Designing a minibinder against bacterial inosine-5'-monophosphate dehydrogenase

This site on bacterial inosine-5'-monophosphate dehydrogenase mixes nonpolar side chains with lysines, arginines and glutamates on a mostly helical surface. A binder has to cover the greasy parts while leaving the nearby charges access to water or to a partner. All structures and outcomes described here come from computation rather than measurement.

Target sequence: MNVGHILKAKGADVFTLRPEVSLAEVVQVLAERRIGAIVLVDEAGRVAGIVSERDVVRVLAKFGAGVLEKPIGEAMTVKVKTCSSETAIEEVLAIMTKGRFRHLPVIDGGRLSGIVSIGDVVKTKIEEAEREAEQMREYIAAG

Starting binder, 67 residues: MVRRYTVTSPSGKEYEVFIDDDDEVEVYTDDGPVMAEGRRRPGRERDYFVFMVIDEDEASLFTVFLD

The predicted pose of the binder on its target:
């Protein structure tokens, strides 16, 4: 299983903002769209980073409400970690585990193709485990 | 209602697990909360919950029964 299989099942929709937006604008979009993360895309169409609800909470807890008025890049360090549609699910899990990321933008051919979440990965791993258990039962019954 | 479980990873690390009626899972260690995701699955006699705990140096899959 790879990221491409996840995107086909869930859809490739992702909400983007320019990296120059304020933290307040990020908060408004997260709340209005009821989404957990926003991908930052620059003028050239390159992924500049990702910002999650958890990132926002952490920054507000650390610096207080005054930080809302600052551009996102001044309010926090925006990490740029991505994967591709061809990335294996096990590799995505390893990236998320090591970096403690709950979301990764998906880049194919230099373009944003979607977003994958830890929930998507876990769902896939559970389905794989259940499929393997069913195949083992069928093998034993046939034997 | 919130169900509480203790599970142990292959490395011997213990986690406290809380699963509410909305199938939200929360997992804790002595050092605080850790990342977890899971889902309810239908069983023969009772439902079960399968979840992954994503800790700093390992990710482990666990199954618990929902009584």
């Amino acid at each position: 299983m790879n990221v491409g299989h996840i995107l086909k099942a869930k859809g490739a929709d992702v909400f983007t903002l320019r990296p120059e937006v304020s933290l307040a604008e990020v908060v408004q979009v997260l709340a209005e769209r009821r989404i957990g993360a926003i991908v930052l895309v620059d003028e050239a169409g390159r992924v500049a980073g990702i910002v999650s609800e958890r990132d926002v909470v952490r920054v507000l807890a650390k610096f207080g409400a005054g930080v809302l008025e600052k551009p996102i890049g001044e309010a926090m360090t925006v990490k740029v970690k991505t994967c591709s549609s061809e990335t294996a699910i096990e590799e995505v899990l390893a990236i998320m585990t090591k970096g403690r990321f709950r979301h990764l933008p998906v880049i194919d051919g230099g373009r944003l193709s979607g977003i994958v979440s830890i929930g998507d990965v876990v769902k896939t791993k559970i389905e794989e485990a259940e499929r393997e258990a069913e195949q083992m039962r069928e093998y034993i019954a046939a034997g | 209602m919130v169900r509480r479980y203790t599970v142990t990873s292959p490395s011997g690390k213990e986690y406290e697990v809380f699963i509410d009626d909305d199938d939200e899972v929360e997992v804790y260690t002595d050092d605080g909360p850790v990342m977890a995701e899971g889902r309810r699955r239908p069983g023969r006699e009772r439902d079960y919950f399968v979840f992954m705990v994503i800790d700093e140096d390992e990710a482990s899959l666990f199954t618990v029964f929902l009584d």

The starting binder meets the target mainly through its strands. Its Val50, Met52, Ile54 and Ala59 cover a patch that includes target Leu93, Ile118, Val122 and Ile126. Binder Glu37 and Arg41 form salt bridges with target Arg102 and Glu130, respectively. Each design below is made from the best design so far and compared with it.

Design 1. With E37Y, the predicted affinity of the binder for the target falls sharply. Binder Glu37 pairs with target Arg102 and lies against Ile118, Gly119 and Val122, whereas the tyrosine variant cannot be placed reliably. The ring may be too bulky for a position so close to the target helix. Glu37 stays.

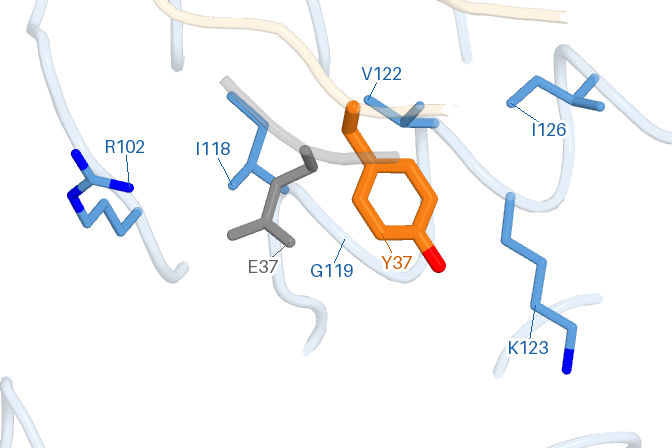
E37Y near target Arg102, Ile118, Gly119 and Val122, with the old side chain in gray, the new one in orange and target residues in blue. Here and below, any dashes link polar atoms that lie close in one sampled model; the text follows the consensus of the predictions, so the two can differ.

Design 2. Introducing M35D decreases the binder's predicted affinity. Met35, in a binder loop, rests against target Arg102, and with aspartate no dependable binding arrangement emerges. An acid beside an arginine looks attractive, but methionine's long nonpolar chain probably matters more here than charge. The mutation is dropped.

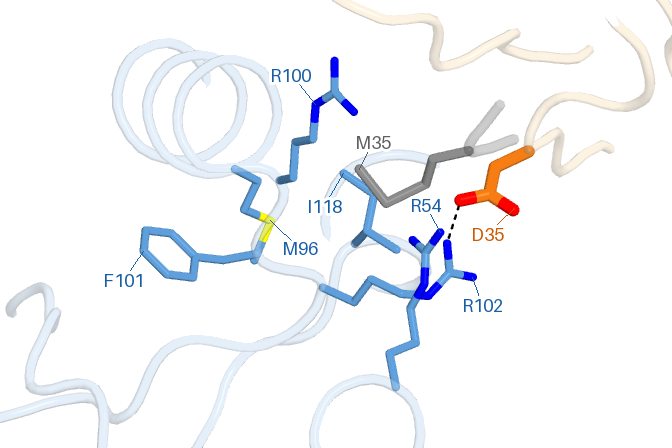
M35D with target Met96, Arg100, Phe101, Arg102 and Ile118.

Design 3. M52Q, when placed in the best design so far, shifts predicted binding very unfavorably. Binder Met52 reaches from its strand to target Leu93, Val122 and Lys125, while the glutamine variant has no well-defined placement. Glutamine is similar in length, so the likely cost is burying a polar amide against nonpolar surface. The starting design remains the best so far.

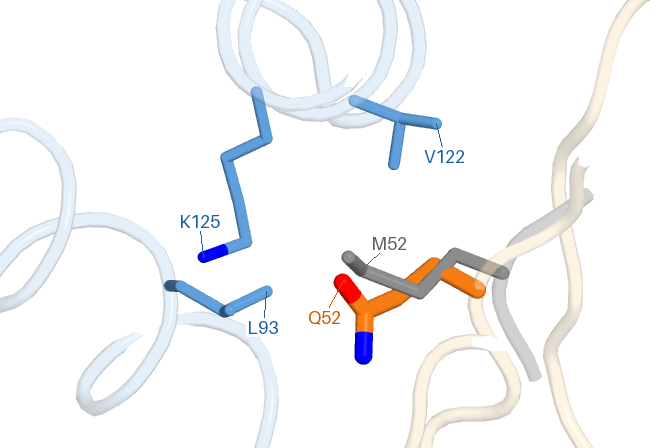
M52Q with target Leu93, Val122 and Lys125.

Design 4. The E37D/L61M variant is predicted to bind more tightly than the best design so far. Binder Asp37 keeps target Gly119 and Val122 but gives up Ile118 and the Arg102 salt bridge. Where binder Leu61 only grazes target Ile126 and Ala129, Met61 settles against both and against Lys125. Elsewhere, binder Met35 gains target Met96, and binder Met52 loses target Leu93. Better helix coverage may outweigh the lost ion pair, although neither mutation is tested alone. Both are carried forward.

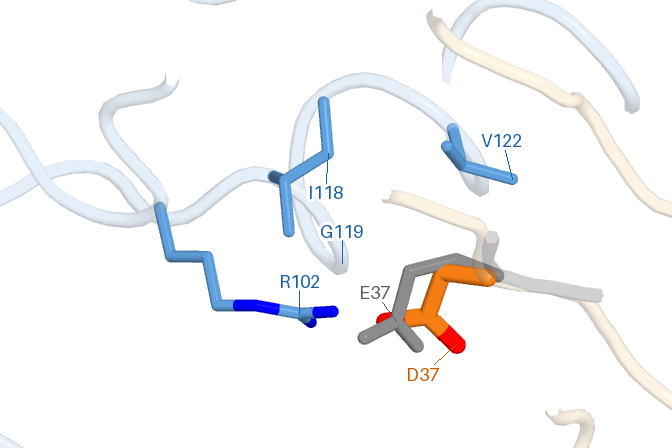
E37D with target Arg102, Ile118, Gly119 and Val122.

Design 5. When it comes to M35L, predicted binding gets worse. Binder Met35 now touches target Met96, Arg102 and Ile118, and leucine fails to reach Ile118. Nonpolar character alone seems insufficient, perhaps because a branched side chain lacks methionine's reach and flexibility. Met35 stays.

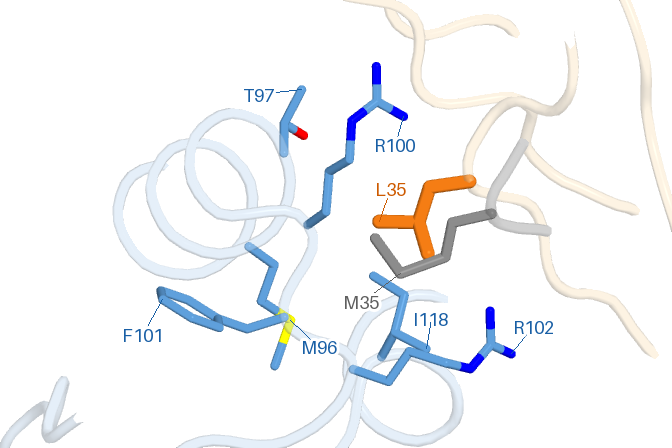
M35L with target Met96, Arg102 and Ile118.

Design 6. With A36S, predicted affinity stays about where it was. Alanine and serine at this binder strand position both merely brush target Arg102, so the added hydroxyl appears to have little to work with. The mutation is not kept.

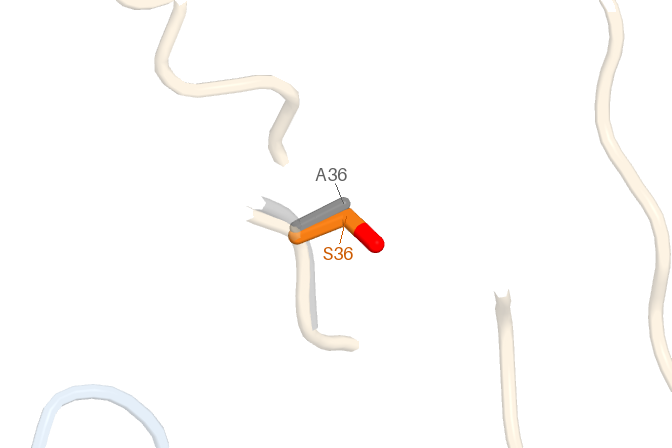
A36S, with no target residue near enough to be drawn.

Design 7. Introducing I54L increases the binder's predicted affinity. Both isomers sit on a strand against target Leu93, Thr97 and Ile118, and binder Asp37 now also reaches Ile118. Moving the branch point away from the backbone may give a closer fit, though the unchanged partners of position 54 do not establish this. Leu54 is carried forward.

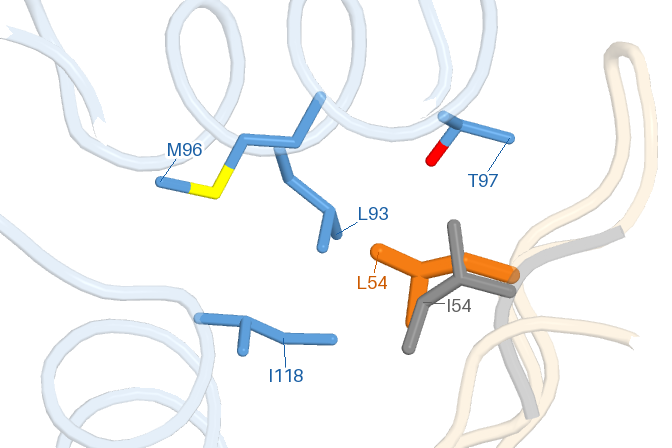
I54L with target Leu93, Met96, Thr97 and Ile118.

Design 8. V50I/M52D, placed in the best design so far, shifts modelled binding very unfavorably. Beforehand, binder Val50 contacts target Ile126, and its strand neighbor Met52 contacts target Val122 and Lys125. The variant cannot be positioned with confidence. Burying a carboxylate beside a valine is a plausible penalty, but the effect of the larger Ile50 cannot be separated from it. Neither mutation is kept.

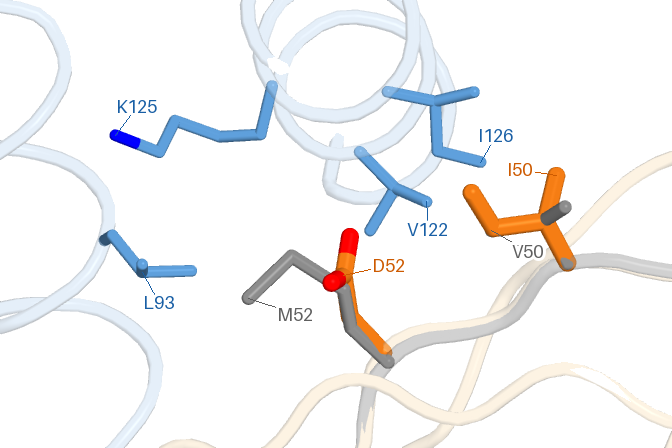
V50I/M52D laid onto the earlier design's pose, with target Leu93, Val122, Lys125 and Ile126.

Design 9. The R41K/M52V variant is expected to bind far less tightly than the best design so far. Binder Lys41 preserves arginine's salt bridge to target Glu130. Binder Val52 keeps target Val122 but loses Lys125, and binder Ala59 comes away from target Leu93. The lost packing suggests that valine is too short, though the mutations are tested together. Both are dropped.

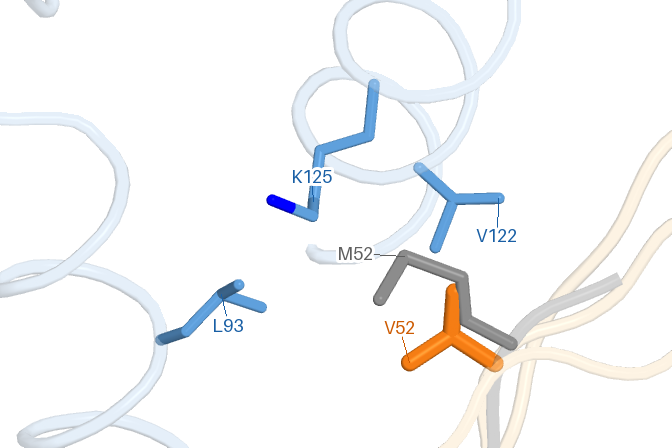
M52V with target Leu93, Val122 and Lys125.

Design 10. For M52H/D57E, predicted binding gets much worse. Binder His52 holds target Val122 without Lys125, and binder Ala59 again loses target Leu93. In a binder loop, Asp57 only skims target Thr97, and Glu57 makes no lasting contact. A rigid, polar ring may be a poor substitute for methionine, but a contribution from D57E is not excluded. Neither is kept.

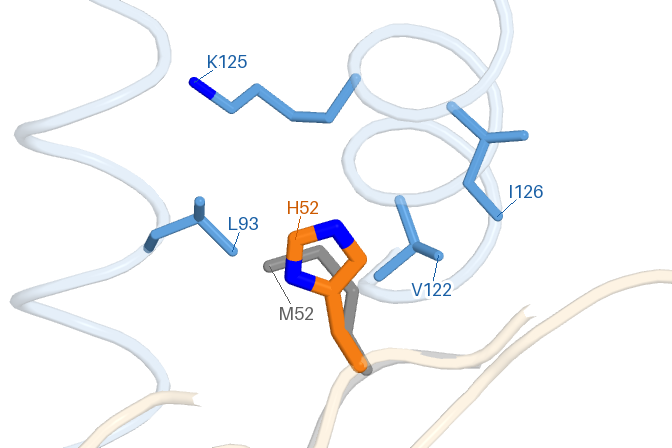
M52H with target Leu93, Val122, Lys125 and Ile126.

Design 11. With A59L, predicted affinity rises. This binder strand position contacts target Leu93 before and after, but leucine offers more nonpolar surface to bury. Binder Glu56, in the adjoining loop, also comes to rest against target Thr97 and Lys98, so the gain may combine fuller packing with a small local adjustment. Leu59 is carried forward.

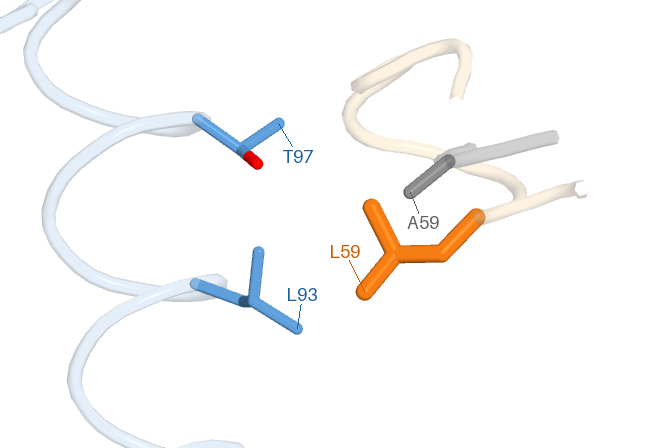
A59L with target Leu93 and Thr97.

Design 12. Introducing R44F leaves predicted affinity essentially unchanged. Neither side chain at this binder loop position stays in contact with the target, which probably explains why trading a charge for an aromatic ring matters so little. Arg44 stays.

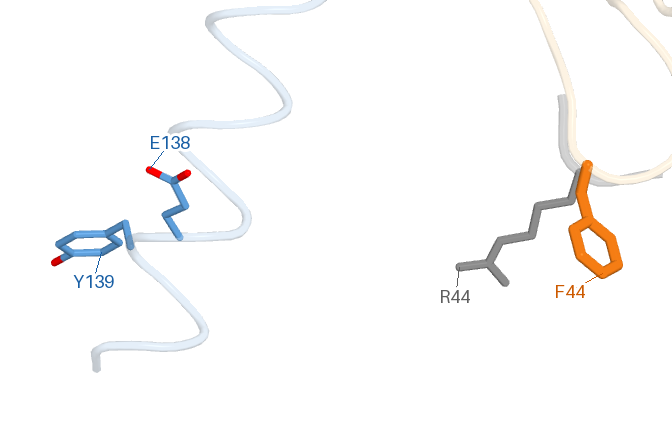
R44F with target Glu138 and Tyr139.

Design 13. E24Q/M61Y, placed in the best design so far, shifts predicted binding unfavorably. Binder position 24 has no persistent target contact in either form. Binder Met61 spans target Lys125, Ile126 and Ala129, whereas Tyr61 retains only Lys125. Binder Met52 also trades target Lys125 for Leu93. The stiff ring may follow the helix less well, although M61Y is not tested alone. Both mutations are dropped.

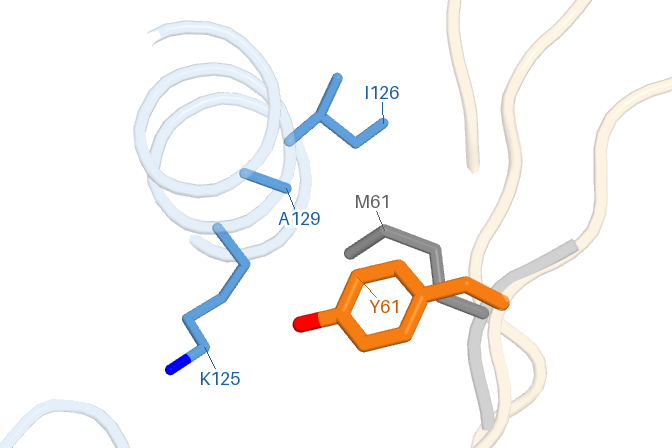
M61Y with target Lys125, Ile126 and Ala129.

Design 14. The M35F/M52F variant is predicted to bind much less tightly than the best design so far. By now binder Met35 nestles among target Met96, Arg100, Phe101, Arg102 and Ile118, while binder Met52 lies against target Val122 and Lys125. The phenylalanine variant yields no trustworthy arrangement. Either ring, or both, may be too wide and rigid for its space. Both methionines stay.

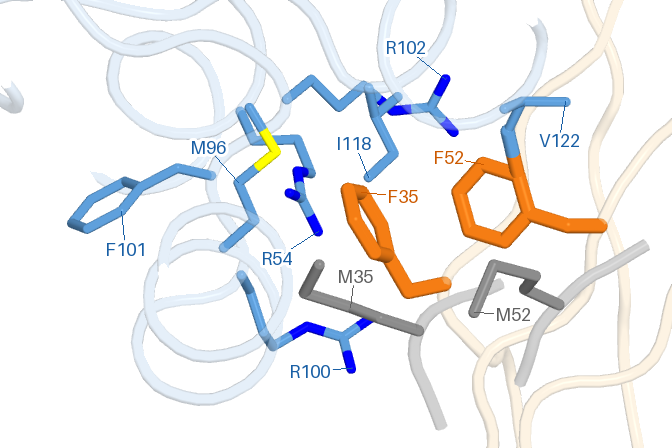
M35F/M52F with target Met96, Arg100, Phe101, Arg102, Ile118 and Val122.

Design 15. When it comes to M52Y, computed binding gets worse. Binder Tyr52 keeps methionine's contacts with target Val122 and Lys125 and adds Ile126, but binder Met61 loses its hold on Lys125 and Ile126. The ring appears to gain ground at its neighbor's expense. Met52 stays.

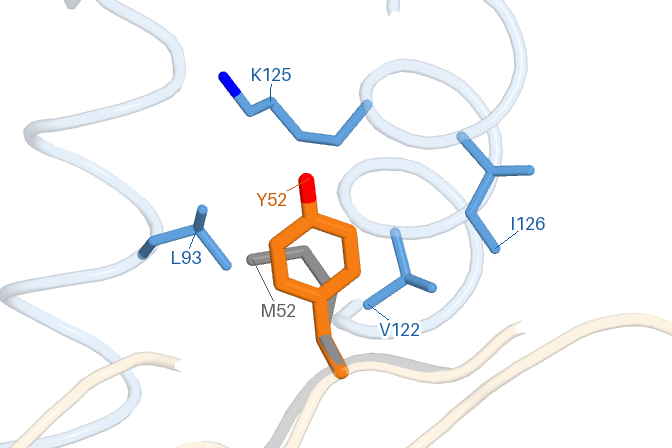
M52Y with target Leu93, Val122, Lys125 and Ile126.

Design 16. With R41K/F65Y, predicted affinity stays about where it was. Binder Lys41 pairs with target Glu130 as arginine does, and binder position 65 makes no stable contact with either ring. Binder Arg39 loses a salt bridge to target Glu127 at no evident net cost. This apparent tolerance of lysine makes M52V the likelier cause of the drop in design 9. Neither mutation is kept.

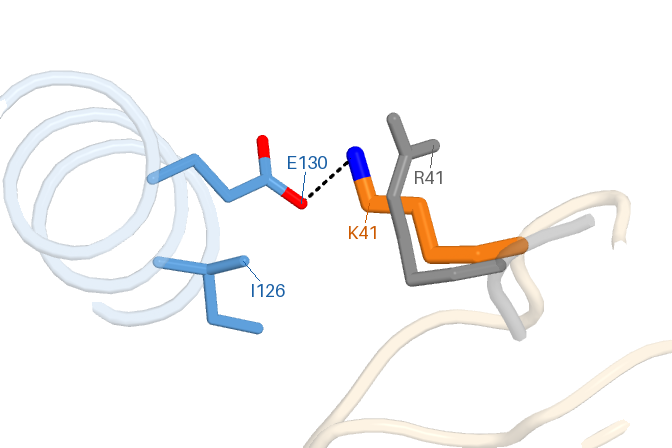
R41K with target Ile126 and Glu130.

The best design overall is design 11, which carries E37D/I54L/A59L/L61M. Its predicted binding is far better than that of the starting binder, and its interface is modelled with confidence.

Final sequence: MVRRYTVTSPSGKEYEVFIDDDDEVEVYTDDGPVMADGRRRPGRERDYFVFMVLDEDELSMFTVFLD

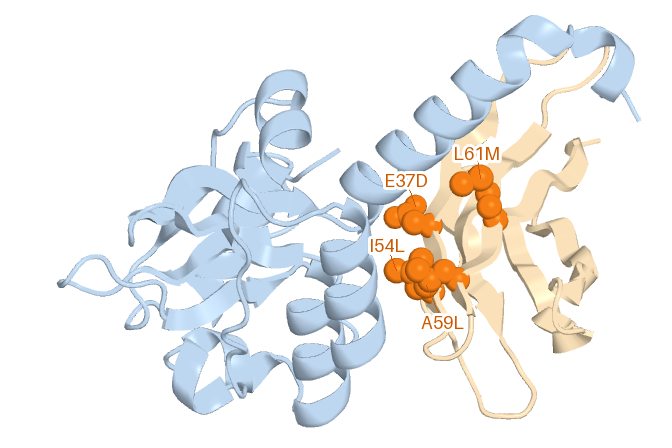
The whole final complex, with the target in pale blue, the binder in pale orange and the side chains that differ from the start as orange spheres.

The predictions favor a binder that covers this site with fitted, nonaromatic hydrophobic side chains. Flexible methionines suit binder position 35, against target Met96, Ile118 and the Arg100 to Arg102 loop; position 52, against target Val122 and Lys125; and position 61, along target Lys125, Ile126 and Ala129. Leucines at binder positions 54 and 59 cover the area around target Leu93, and binder Val50 rests on target Ile126. A short aspartate is favored at binder position 37, though only tested together with Met61.

Around this core, the favored design keeps binder Arg39 paired with target Glu127, binder Glu56 against target Thr97 and Lys98, and a positive charge at binder position 41 opposite target Glu130, where lysine also appears to serve. The predictions argue against tyrosine at position 37, aspartate or leucine at 35, and probably a ring at 61. Above all, they disfavor replacing Met52, since every design with a polar, charged, shorter or aromatic side chain there fares worse.